The target is a putative pre-16S rRNA nuclease.

Target sequence: MGRILALDFGTRRIGAAISDSRRMIATPLEVYERKGKERDAAHYRALVREHEVDRIVIGLPLHTGGGESDLSALARSWGRWLARETGLPIVFRDERYTSVDADDLLLSAGLKRKARKARRDMLAAQILLQNYLDAGCPEAEATAAPIEDPTEPEQDDAP

Starting minibinder: FEEVIKSFEDKFEAVLALARKYEEEAPGKSEEEQEEDRLFVKAALLLALKQFKKDWEKAERAQ

The two are predicted to dock like this:
């Protein structure tokens, strides 16, 4: 069974966690600093190949009341782009509380504030993924969120 | 309750695997980075314990 990759979207950094092949346990994977469309696409294509990923979960940083934020709209747009680049289904999940939970855990463990940023993003991705696995890997939006490509005239990206 | 305990056992094994991975990587890291890795392993353990407590209390209420 393929692994599930969970991504904690940000405008500068993306935290990642990966499942085991049985889809039971989430572990931290990386924090990736965004470097632009072409380099980012190459990075994630290699990552999904290396770990045999067949589904991607992306956290939505909704407002605490549950409404879409500017950042959650960017996360959705980015997820559609990533689905095109990887060819994998994307599932969007609510992550309103995962960053707070991650920061609290790092503080309780004794990490200094300056050292916490990248590790927080990675731990938040782990919490997101573990919650998704514990919920039974629901496929809501997995097929409903695939690429809609007819509006992109530059989609014939020949290698 | 058996499912809750099994879930925790699996998460605990993952924390141990992370700790072993960081121990294997330690020779190439600064002392500060090694300390940060140990503290991150501690954070991962606290997460597993928090999830276990929540799952256990949920199972108690269902009885």
């Amino acid at each position: 069974m393929g692994r599930i990759l969970a991504l904690d979207f940000g405008t500068r950094r993306i935290g990642a966690a990966i499942s085991d092949s049985r889809r039971m346990i989430a572990t931290p994977l990386e924090v990736y600093e965004r470097k632009g469309k072409e380099r980012d696409a190459a990075h994630y294509r290699a990552l999904v190949r290396e770990h045999e990923v067949d589904r991607i979960v992306i956290g939505l940083p909704l407002h605490t009341g549950g409404g879409e934020s500017d950042l959650s709209a960017l996360a959705r747009s980015w997820g559609r782009w990533l689905a095109r680049e990887t060819g994998l289904p994307i599932v969007f999940r609510d992550e309103r509380y995962t960053s707070v939970d991650a920061d609290d855990l790092l503080l309780s463990a004794g990490l200094k504030r300056k050292a916490r940023k990248a590790r927080r993003d990675m731990l938040a991705a782990q919490i997101l993924l573990q919650n998704y696995l514990d919920a039974g890997c629901p496929e809501a939006e997995a097929t409903a969120a695939p690429i809609e490509d007819p509006t992109e005239p530059e989609q014939d990206d020949a290698p | 309750f058996e499912e809750v305990i099994k879930s925790f056992e699996d998460k605990f094994e993952a924390v141990l695997a992370l700790a072993r991975k960081y121990e294997e990587e330690a020779p190439g890291k600064s002392e500060e980075e090694q300390e940060e890795d140990r503290l991150f392993v501690k954070a991962a353990l606290l997460l597993a314990l928090k999830q276990f407590k929540k799952d256990w209390e949920k199972a108690e209420r269902a009885q």

All structures and effects here come from a prediction model, not from measurement, and real binding may differ.

Round 1 makes two replacements in the binder, D10->L and L39->T, and scores below the starting sequence. D10, on the first helix, originally lies against target I25, and L39, on the second, against target L111. The variant cannot be placed reliably, so its contacts offer no explanation.

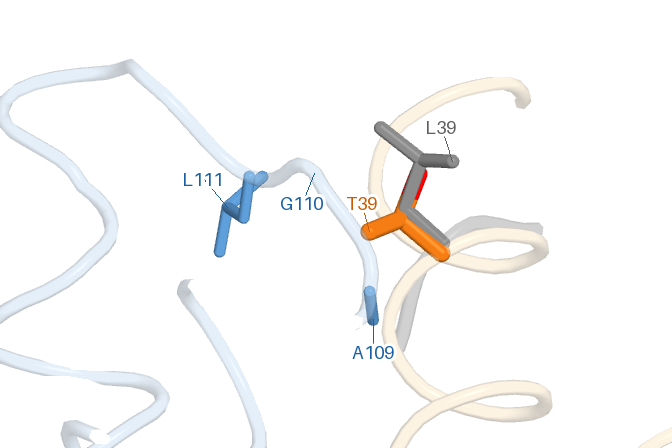
L39->T near target A109, G110 and L111, with the old side chain gray, the new one orange and target residues blue. These views use one predicted model apiece and draw its polar contacts as dashes; some don't hold up in repeat predictions, and the text doesn't count them.

Round 2 tries L18->Y, which is predicted to be deleterious. Leucine on the first helix touches target P28. Tyrosine keeps that contact and adds target T27, but binder F40 loses target L123. The larger ring may disturb the packing nearby.

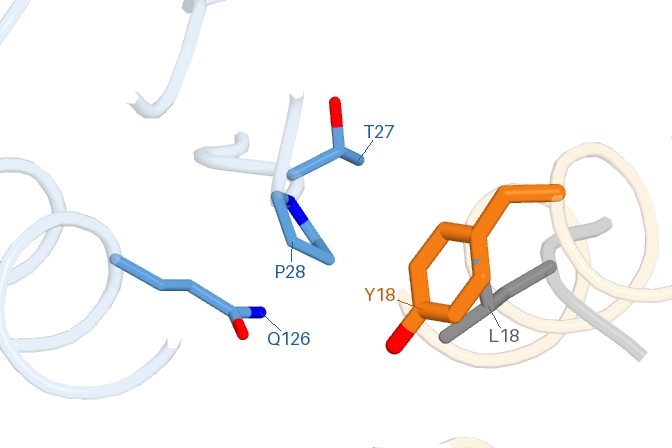
L18->Y with target T27, P28 and Q126.

In round 3, V15->I with A48->V scores below the start. Neither original residue touches the target consistently, and the variant has no dependable placement, so the cost of these larger side chains is unexplained.

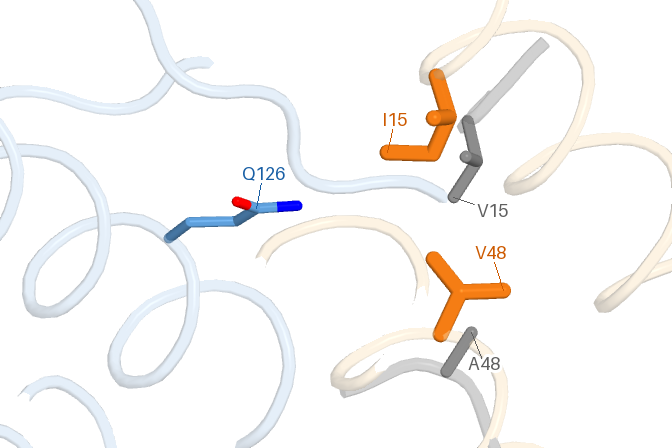
V15->I and A48->V with target Q126.

Round 4, E36->I, is predicted to be beneficial and becomes the parent sequence, on which further replacements are made. Glutamate on the second helix touches target A115 and forms a salt bridge with target R119. Isoleucine instead rests against R119, plausibly using the nonpolar stretch of the arginine side chain.

The binder also shifts: its A14 and V15 reach target I25, while its D10 moves from there to target M24. Binder L18 leaves target P28, and binder D37 loses its own bridge to R119. A design can thus improve while giving up salt bridges.

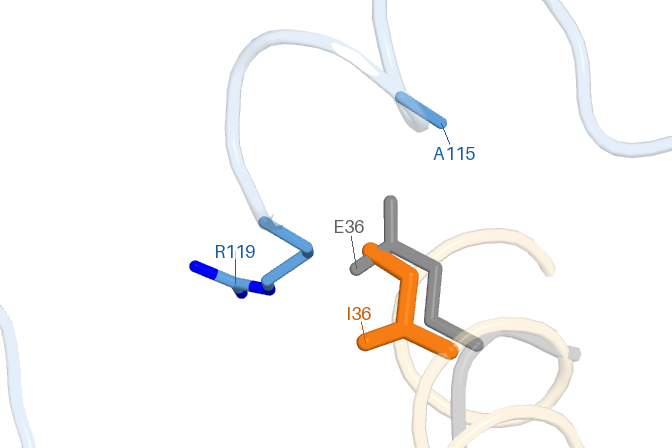
E36->I with target A115 and R119, the old binder overlaid on the new pose.

Round 5 combines V15->M and E35->F and scores below the parent sequence. Methionine meets target I25 as valine does, and phenylalanine turns a glancing contact with target L111 into a fuller one. These contacts do not explain the decline.

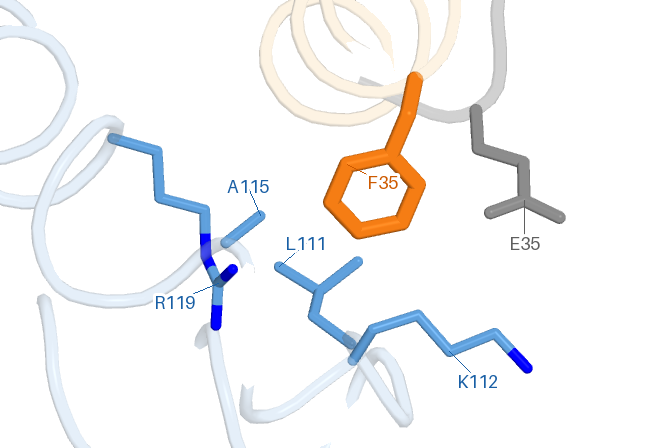
E35->F with target L111, K112, A115 and R119.

For round 6, F40->M is predicted to be deleterious. Phenylalanine on the second helix sits against target P28, M122 and L123, with a backbone hydrogen bond to target Q126. Methionine retains only P28, suggesting that a flexible chain covers this hydrophobic patch less well than the phenyl ring.

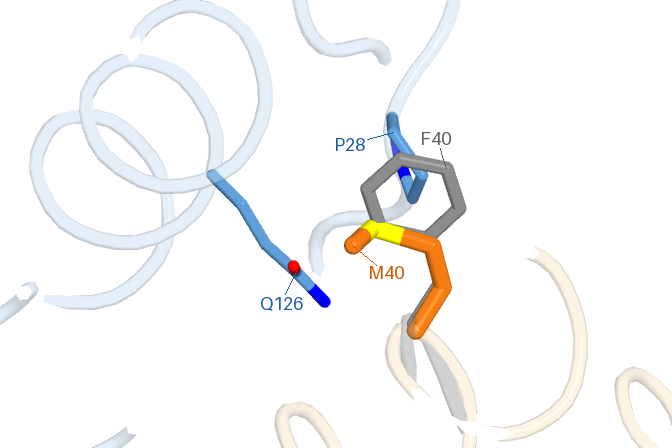
F40->M with target P28 and Q126, the old binder overlaid on the new pose.

Round 7, A44->V, scores above the parent sequence and is carried forward. Alanine on the second helix just grazes target Q126, whereas valine also brushes target P28 and L123. As the binder shifts, its D10, K11 and L18 regain target I25, Q130 and P28, respectively. Binder D10 leaves target M24, binder A14 leaves I25, and K11 loses a salt bridge with target D134. Valine's own contacts are light, so the benefit may come from reseating the helices.

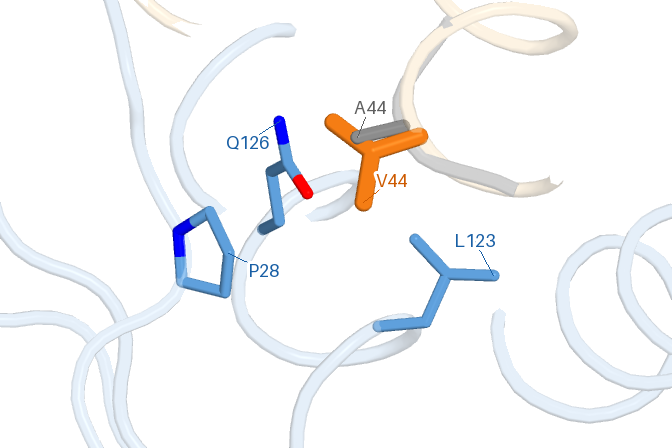
A44->V with target P28, L123 and Q126, the old binder overlaid on the new pose.

Round 8 tries E3->A, which is predicted to be neutral. Neither residue, near the start of the first helix, makes lasting contact with the target, which fits the lack of effect. The parent sequence keeps E3.

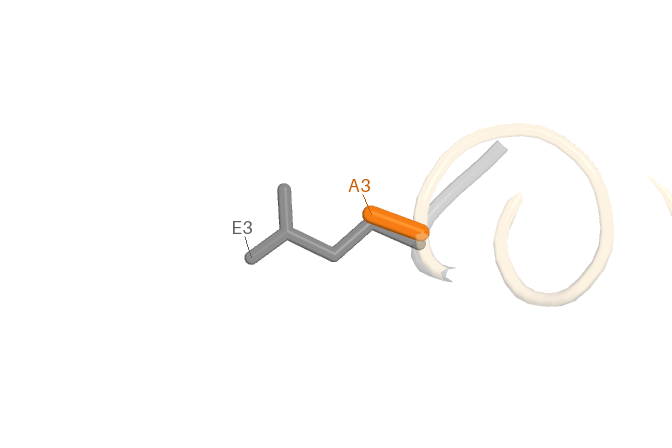
E3->A, with no target residue close enough to draw.

In round 9, F40->A scores far below the parent sequence. The ring now spans target P28, L106, R119, M122 and L123. Alanine keeps only P28 and adds a backbone hydrogen bond to target Q126. The binder moves, and its D10 and K11 lose target I25. Removing the ring probably leaves the hydrophobic patch poorly filled.

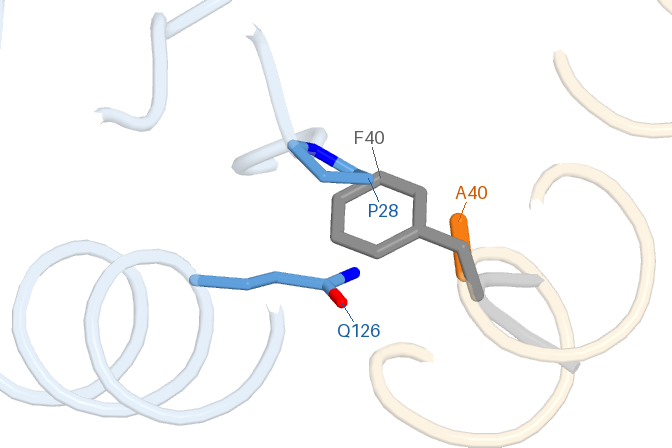
F40->A with target P28 and Q126, the old binder overlaid on the new pose.

Round 10 repeats L18->Y, now alongside binder I36 and V44, and the predicted effect is strongly deleterious. Both leucine and tyrosine touch target P28, so the contacts do not account for the large drop. Tyrosine may be too bulky or polar here in either background.

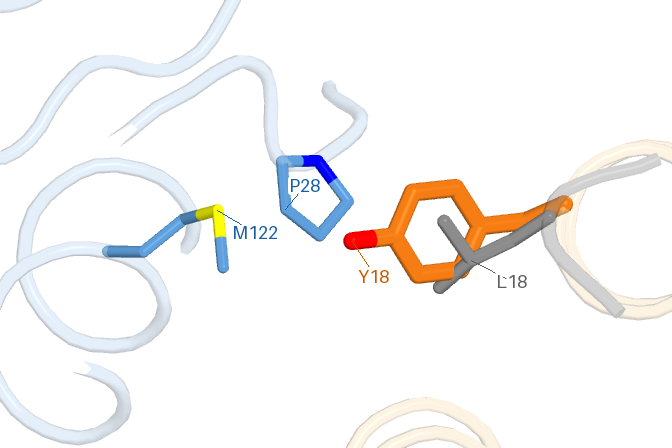
L18->Y with target P28 and M122.

Round 11, F40->R, scores far below the parent sequence. Arginine reaches target P28, L123 and Q126, with a backbone hydrogen bond to the last, but gives up target L106, R119 and M122 as the binder shifts. A positive charge likely suits this largely nonpolar surface poorly, especially near R119.

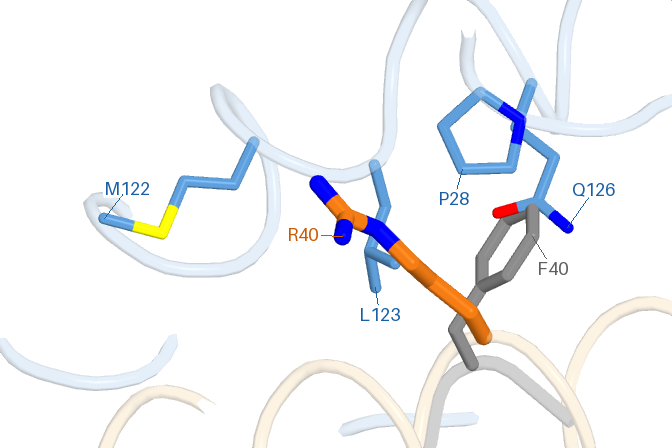
F40->R with target P28, M122, L123 and Q126, the old binder overlaid on the new pose.

Round 12 pairs K42->R with A43->G and is predicted to be strongly deleterious. In the parent sequence, these second-helix residues lean on target A109 and L106, respectively. The variant's placement is uncertain. Glycine removes a contacting methyl group and tends to destabilize helices, a possible cause, but its effect cannot be separated from that of arginine.

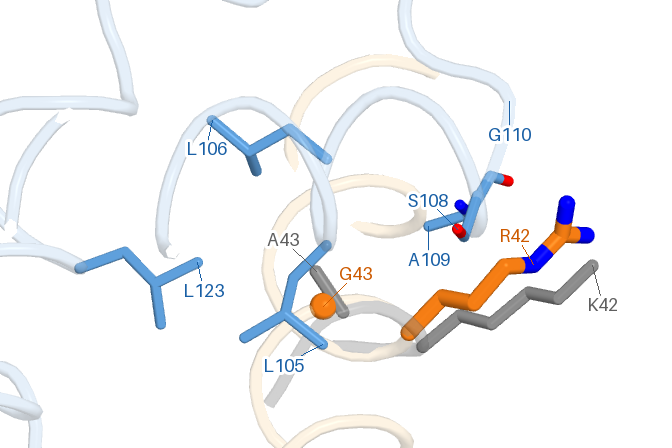
K42->R and A43->G near target L105, L106, S108 and A109, the variant overlaid on the earlier pose.

In round 13, I36->R with L46->Y scores below the parent sequence. Arginine keeps isoleucine's current contacts with target A115 and R119, but brings a positive charge close to the latter. Tyrosine, like leucine, lies along target S108 and A109. Charge repulsion is a reasonable suspect, although the tyrosine may also contribute.

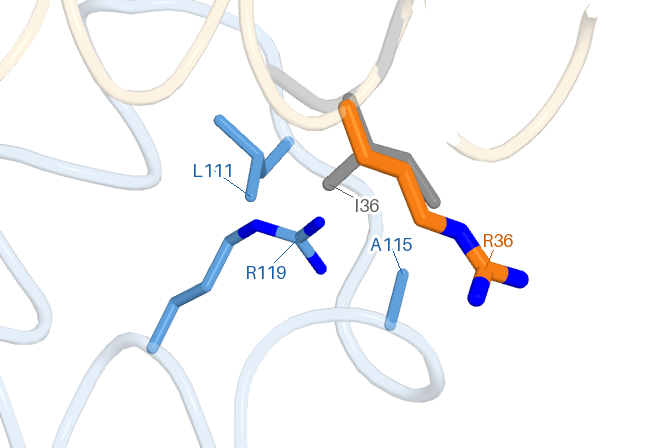
I36->R with target L111, A115 and R119.

Round 14 tries F40->W, predicted to be strongly deleterious. Tryptophan holds target P28, R119, M122 and L123 but loses L106. The binder shifts, pulling its D10 and K11 off target I25. The larger ring apparently cannot fit without rearranging the interface.

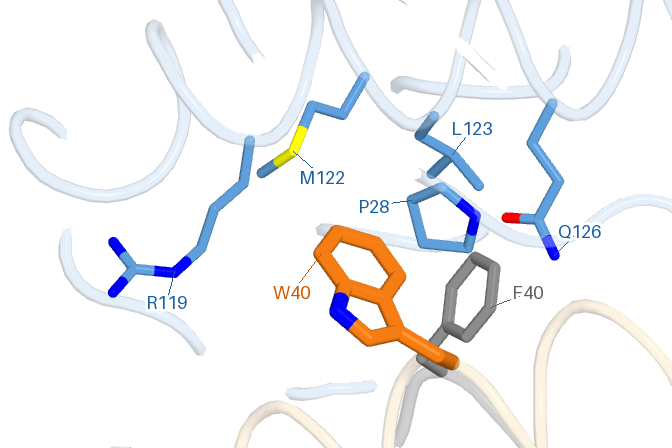
F40->W with target P28, R119, M122, L123 and Q126, the old binder overlaid on the new pose.

Round 15 makes V15->T and K54->R, and the pair scores above the parent sequence, so both are kept. Position 15 has no persistent target contact before or after. Lysine at 54, late in the second helix, has none either, but arginine forms a salt bridge with target D134. Its long reach and broad charged group may explain the gain, though neither replacement is tested alone.

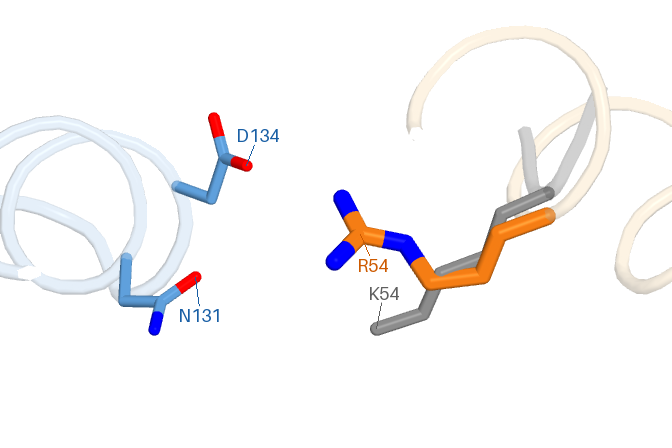
K54->R with target N131 and D134.

In round 16, L39->E with V44->T scores far below the new parent sequence. Glutamate keeps leucine's contact with target L111 and adds target G110, but sets a charge against a nonpolar side chain. Threonine loses valine's contact with target P28 and only skims target L123 and Q126. Either increase in polarity could be responsible.

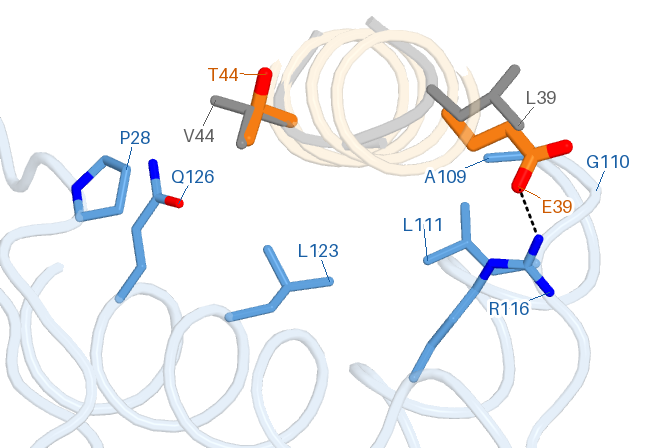
L39->E and V44->T near target P28, G110, L111, L123 and Q126.

Round 17, F40->Y, is predicted to be strongly deleterious. Tyrosine preserves all of phenylalanine's contacts and adds a hydrogen bond to the backbone of target L123, so contacts alone do not explain the result. Perhaps burying the hydroxyl costs more than that bond returns.

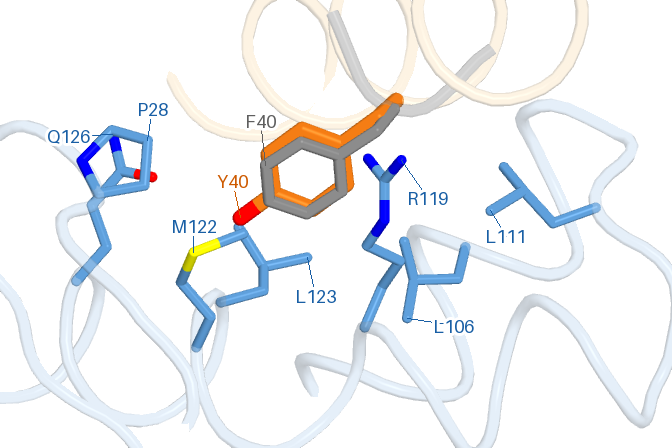
F40->Y near target P28, L106, R119, M122 and L123.

The best design carries V15->T, E36->I, A44->V and K54->R. It scores far above the start, and its interface is predicted with confidence.

Final sequence: FEEVIKSFEDKFEATLALARKYEEEAPGKSEEEQEIDRLFVKAVLLLALKQFKRDWEKAERAQ

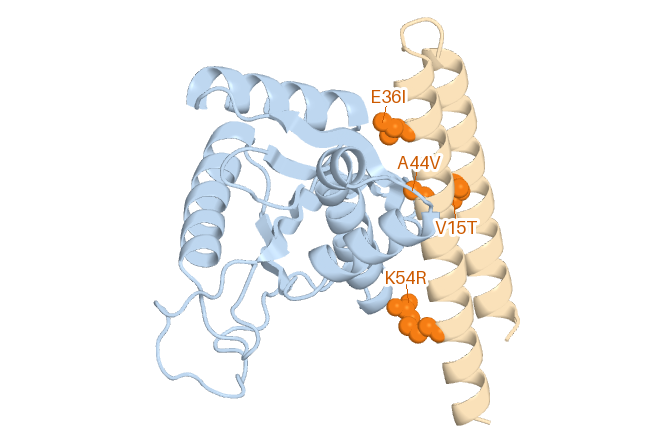
The final complex, with the target pale blue, the binder pale orange and side chains that differ from the start as orange spheres.

Against this target, the predictions favor a mostly nonpolar face on the binder's second helix, centered on F40 against target P28, L106, R119, M122 and L123. Phenylalanine is preferred there to methionine, and by far to alanine, arginine, tryptophan and tyrosine. Branched nonpolar residues suit the flanking positions: I36 by target A115 and R119, and V44 by target P28. Binder L39, K42, A43, L46 and L47 extend this face across target L105 to L111, with L47 also reaching target Q126 and I127, though none is tested alone.

On the first helix, the predictions favor leucine over tyrosine at 18, beside target P28, while binder D10 and K11 cover target I25. Modelled salt bridges surround the nonpolar center, joining binder D10, D37 and R54 to target R22, R119 and D134, respectively. On the weaker evidence of paired replacements, the predictions discourage a positive charge at 36, polar residues at 39 and 44, and glycine at 43.